Client: The target is small ribosomal subunit protein bS6 from Candidatus Lambdaproteobacteria.

Target sequence: MVTREYELMVVADGRMTAEENEVVLKRHREVIKKNGGKILSEVDWGRRKLSYSINKRSHGIYSILYLEANGAVLTETQKQLGYDEQILKFFVVQVDSAKKAKADFEALKAEPTKHSKLMTDIVGA

Starting minibinder sequence: GESEAAREMRKILLEFLREDNRDEEAKRRISRLFAEFARREGVEFKSPVAIFIFAMEAREKILENQ

Consultant: All structures here are computed, and each effect comes from a prediction of the interface rather than a measurement.

Client: The first trial is L17F, in a binder loop. What happens?

Consultant: Predicted affinity is essentially unchanged. Neither side chain keeps steady contact with the target, so the larger ring appears to have nothing to hold. Binder N21 and E57 gain contacts with target F90 and M119, to no clear benefit, and leucine stays.

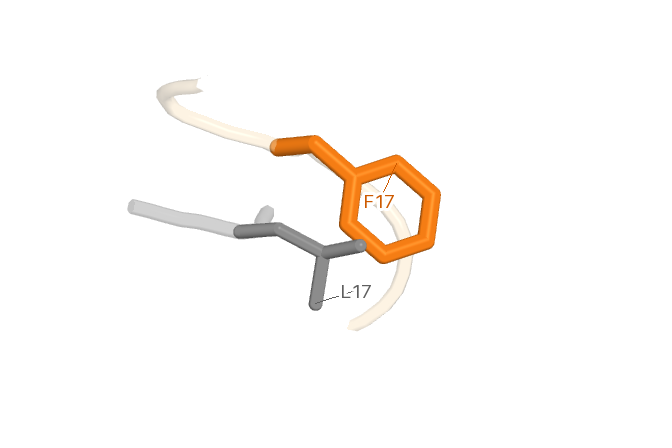
L17F, with the old side chain gray and the new one orange; target residues, blue in these close-ups, are too distant to appear. Throughout, dashed lines are the polar contacts of just the one model drawn; only those that persist from model to model count as bonds in the text.

Client: What about R18E, in the binder's second helix?

Consultant: The calculation has no real preference. Arginine only grazes target S53 and I54, while glutamate rests against target Y52. Charge seems to matter little at this peripheral position, and the mutation is not kept.

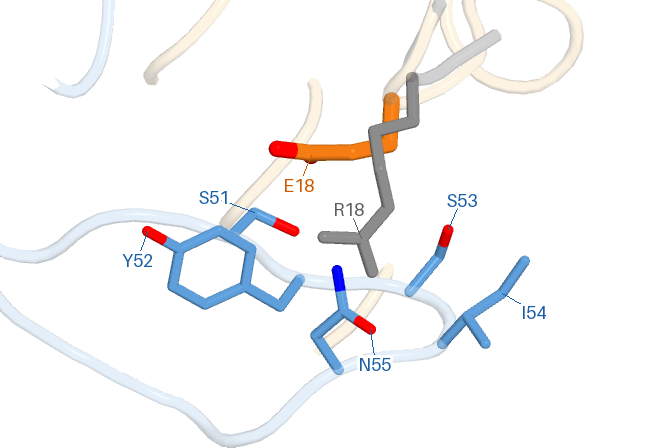
R18E beside target S51 through N55.

Client: And P48S, at the start of the binder's fourth helix?

Consultant: It is expected to reduce affinity. Proline lies against V93 on a target strand, and with serine the binder cannot be placed reliably. The ring may supply both a nonpolar contact and a rigid start to the helix, so it stays.

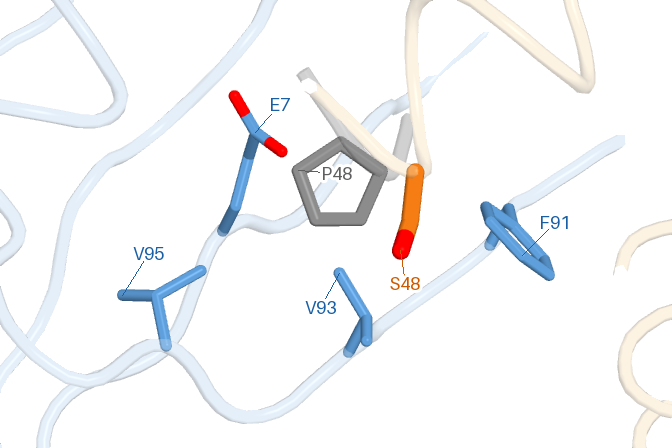
P48S with target E7, F91, V93 and V95.

Client: How does I62L fare, near the far end of that helix?

Consultant: It is predicted to bind about as tightly as the parent sequence. Both isomers touch target V123, suggesting that the branch position matters little here. Isoleucine is retained.

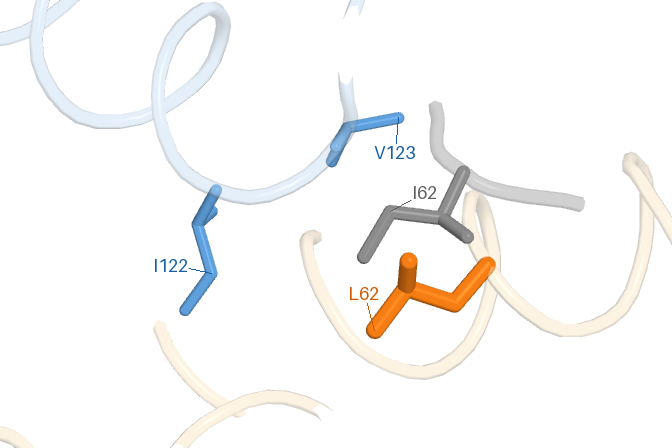
I62L beside target I122 and V123.

Client: What does V43L do, in the loop before the fourth helix?

Consultant: This variant is predicted to bind more weakly. Valine nestles against target H115 and L118, whereas leucine leaves the modelled complex uncertain. The longer side chain may not fit that space, and valine stays.

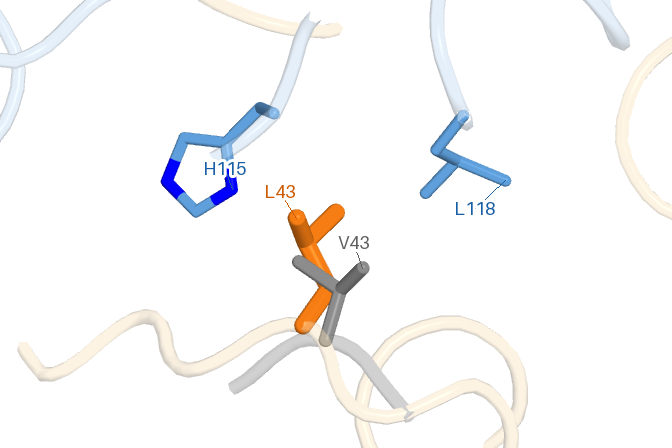
V43L with target H115 and L118.

Client: Suppose the binder takes S31D in its third helix and I53A in its fourth.

Consultant: The pair is strongly disfavored by the calculation and is dropped. S31 only brushes target F91, but I53 fills a hydrophobic patch formed by target M9, W45, Y62 and F105. The variant has no dependable binding geometry. Alanine could leave a cavity, and aspartate could put charge beside an aromatic ring, but their effects cannot be separated.

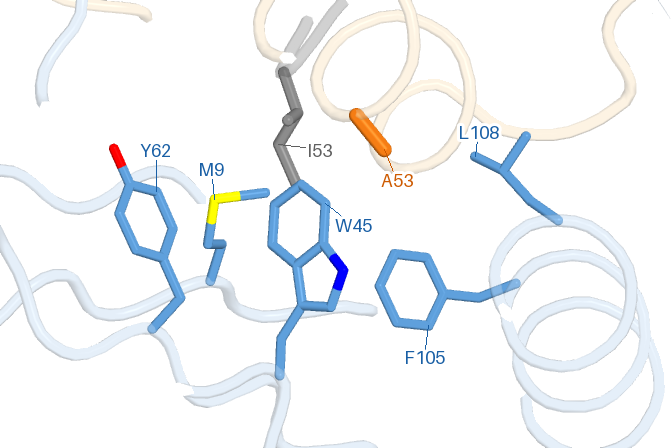
I53A among target M9, W45, Y62, F105 and L108.

Client: What about loop mutation S47K together with F52W in the fourth helix?

Consultant: They are expected to reduce affinity sharply. Binder S47 hydrogen-bonds to target E7 and lies against D104 and F105, while binder F52 touches target M9 and F91. With both enlarged, the binder's placement becomes unreliable. Either could crowd the interface, and neither is kept.

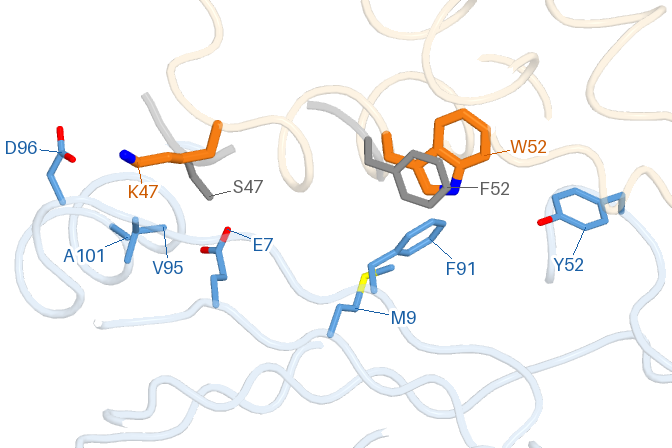
S47K and F52W near target E7, M9, F91 and A101.

Client: Back at binder position 62, what does I62V do?

Consultant: Little change in affinity is predicted. The shorter valine gives up target V123 and only skims I122, and binder E64 loses its salt bridge to target K49. Taken with leucine, this suggests a tolerant edge position. The parent sequence stands.

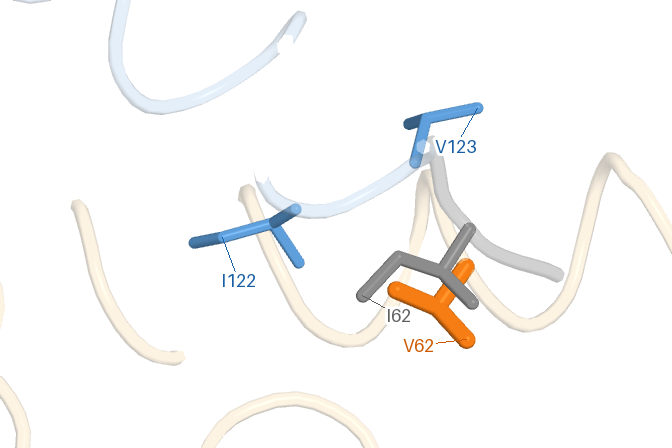
I62V next to target I122 and V123.

Client: And E60Q, also in the fourth helix?

Consultant: It is expected to enhance affinity greatly, and it becomes the parent sequence. Glutamate rests on target S51, while the neutral glutamine hardly reaches it. Farther away, binder K46 and S47 gain backbone hydrogen bonds to target D104, and S47 meets A101, although the salt bridge from binder E64 to target K49 goes. Removing the charge may let the binder settle differently, but the local contacts do not explain so large a gain.

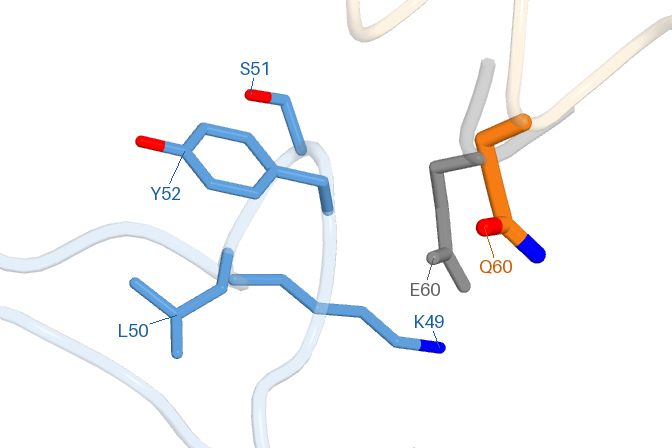
E60Q beside target K49, L50, S51 and Y52.

Client: What happens with K61D, one residue along?

Consultant: Much weaker binding is predicted, so lysine stays. Its long chain lies across target M119 and V123, and with aspartate no trustworthy complex emerges. A short, charged group is probably a poor substitute against these nonpolar residues.

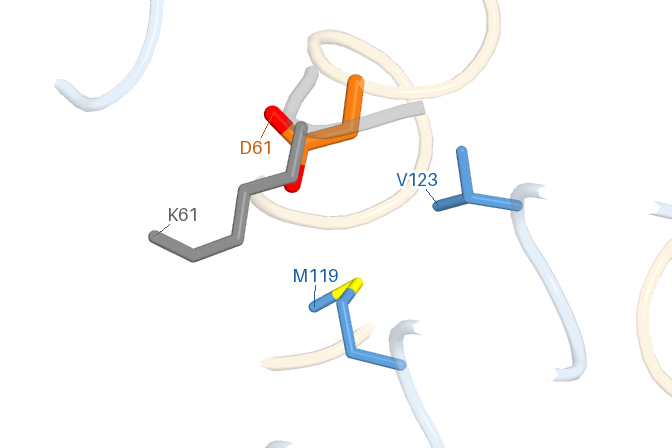
K61D with target M119 and V123.

Client: How about S47N combined with F52Y?

Consultant: The calculation strongly disfavors this pair, and it is set aside. Asparagine keeps the hydrogen bond to target E7 and adds one to the backbone of A101, while the new tyrosine keeps target F91 and reaches M9. However, binder positions 46 and 47 lose their backbone bonds to target D104. The loop may need a small residue at 47, but both trials there also change 52, so the cause remains open.

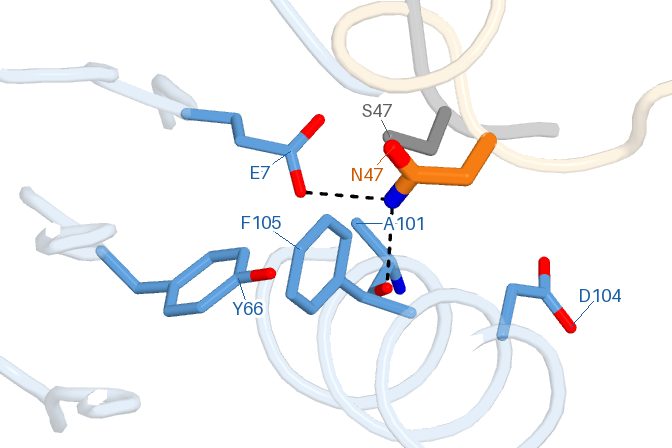
S47N among target E7, Y66, A101, D104 and F105.

Client: What does K61F do to the binder?

Consultant: It is predicted to bind far more weakly and is not adopted. Phenylalanine still touches target M119 and V123, but amid other shifts, binder L13 loses target I122, V43 loses H115, and R28 loses its bond to the V92 backbone. With the aspartate result, this suggests that lysine's flexible reach or positive charge matters beyond nonpolar contact alone.

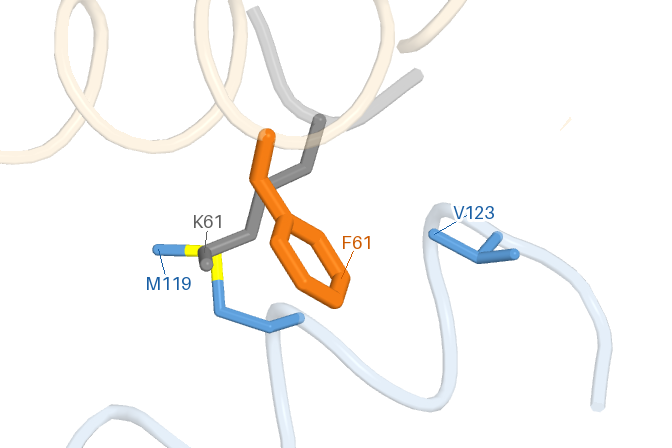
K61F against target M119 and V123.

Client: What about R22N in the second helix with E24Q in the third?

Consultant: Together they are expected to enhance affinity, and both enter the parent sequence. Position 22 has no lasting target contact either way. E24 touches target F91 and hydrogen-bonds to the V92 backbone; glutamine keeps that bond, adds one to the F90 backbone and lies against F90. An amide can both donate and accept hydrogen bonds, which plausibly suits a strand edge, though neither mutation is tested alone.

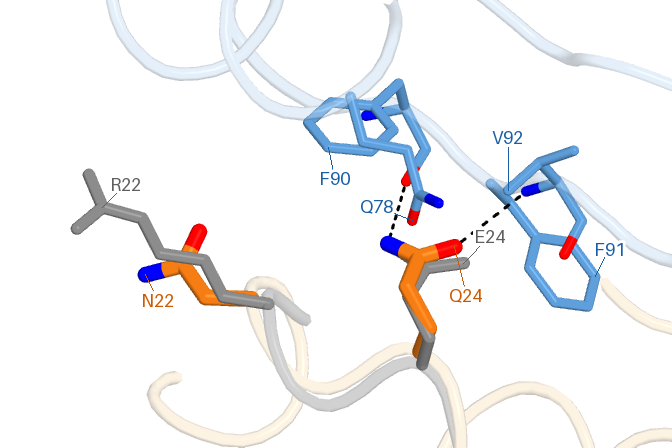
R22N and E24Q, with target Q78, F90, F91 and V92.

Client: And R10H, in the binder's first helix?

Consultant: A large loss of affinity is predicted, so arginine remains. Histidine keeps the hydrogen bond to the backbone of target I122 but trades packing against that residue for A125. Binder A38 and F45 also lose target L118. Arginine's length and charge may better suit the exposed carbonyls at the end of this target helix.

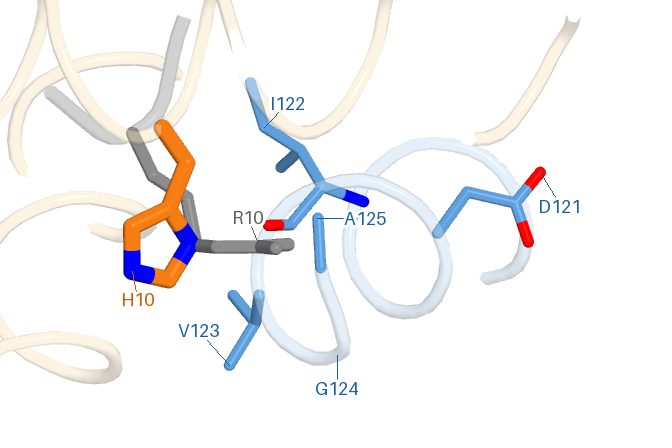
R10H beside target D121 through A125.

Client: What is the effect of A58T, in the fourth helix?

Consultant: It is heavily disfavored by the calculation, and alanine stays. Threonine keeps alanine's contact with target M119 and adds I122, but binder R10 and L13 lose their packing against I122, with R10 bonding to the V123 and A125 backbone. The branched side chain may wedge into a space that suits only a methyl group, and it is also less suited to a helix.

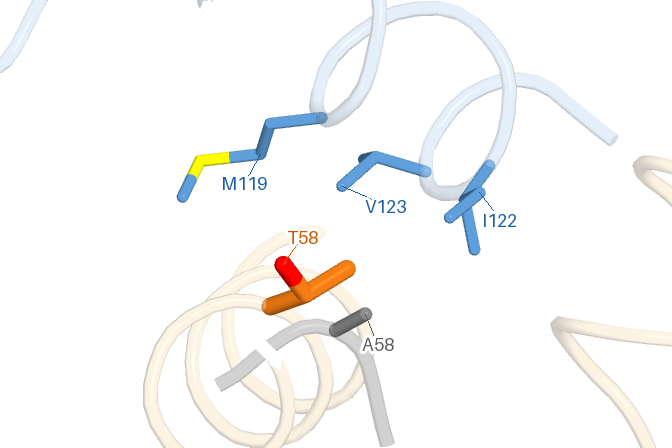
A58T with target M119, I122 and V123.

Client: How does F37Y fare, in the third helix?

Consultant: Tighter binding is predicted, making this the parent sequence. Tyrosine lies against target L118 and I122 just as phenylalanine does, while binder L13 loses target I122 and E41 loses D121. Easing that contact between acidic residues might help, but the hydroxyl shows no new bond to the target, and the contacts do not clearly explain the gain.

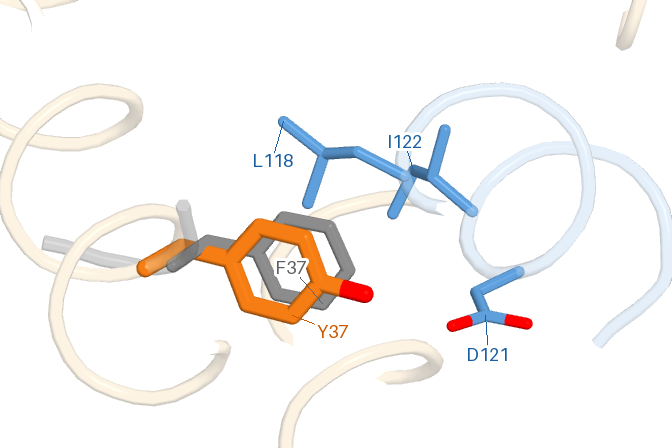
F37Y near target L118, D121 and I122.

Client: Suppose L13G, in the first helix, comes with I53F.

Consultant: That is expected to reduce affinity substantially, and neither is kept. Glycine loses leucine's faint contact with target I122. Phenylalanine retains target M9 and W45 but loses F105, and the binder shifts, with its R28 leaving target F91 and V93. The ring may fit the patch poorly, or glycine may loosen the helix; the pair does not distinguish these.

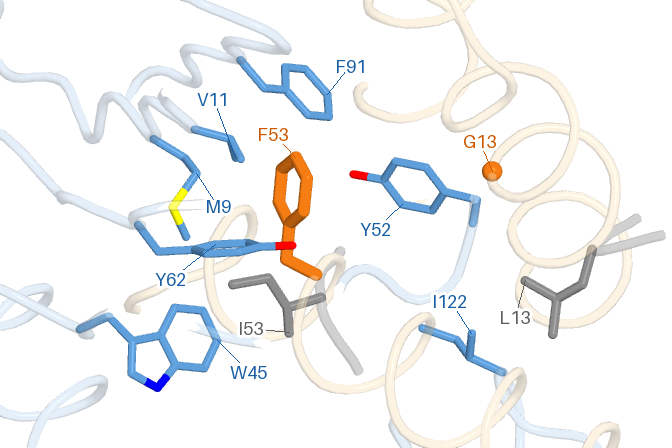
L13G and I53F, with target M9, W45, Y62, F91 and I122.

Client: What does L17F do in the current parent sequence?

Consultant: Here it is predicted to bind more weakly, so leucine stays. The ring just grazes target Y52, while binder N21 loses its packing there and F34 loses target I122. The ring may disturb a contact between N21 and Y52 that the starting design lacks, which would fit its earlier neutral result.

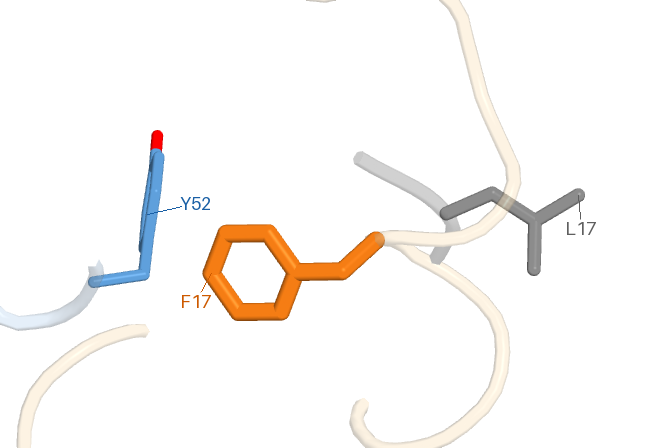
L17F near target Y52.

Client: Which design comes out best overall?

Consultant: The one carrying R22N, E24Q, F37Y and E60Q. It is predicted to bind far more tightly than the starting design, with a confidently modelled interface.

Final sequence: GESEAAREMRKILLEFLREDNNDQEAKRRISRLFAEYARREGVEFKSPVAIFIFAMEARQKILENQ

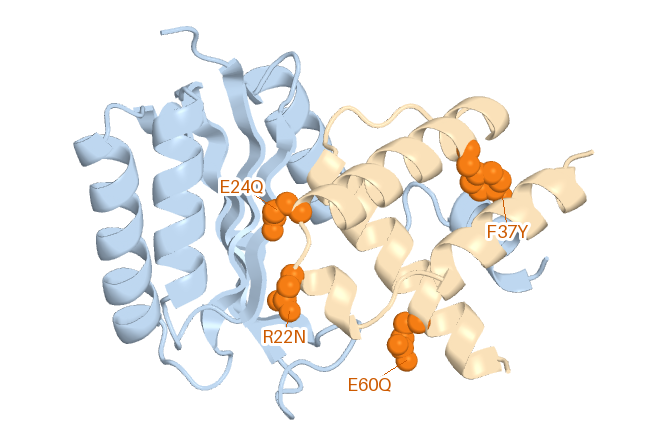
The final complex, with the target pale blue, the binder pale orange and the mutated side chains as orange spheres.

Client: So what does this target want from a binder?

Consultant: The predictions favor closely fitted nonpolar side chains in two regions. Binder P48, V49, F52 and I53 cover the surface around target M9, W45, F91, V93 and F105. Binder Y37, V43, F45, F54, A58 and K61 surround the stretch from target H115 to V123. There the calculation prefers tyrosine at 37, compact valine at 43, small alanine at 58 and long, flexible lysine at 61.

Polar anchors complete the modelled interface: binder R10 at the end of the target's last helix, Q24 along the backbone of F90 and V92, and S47 against E7 and D104. Neutral glutamine is favored over glutamate at binder 60, and also at 24 when paired with N22. Positions 18 and 62 tolerate the changes tried.

The predictions argue against extra bulk at binder 17, 43 and 58, serine at 48, histidine at 10, and aspartate or phenylalanine at 61. Changes at 47, 52 and 53 also warrant caution, though that evidence comes only from paired mutations.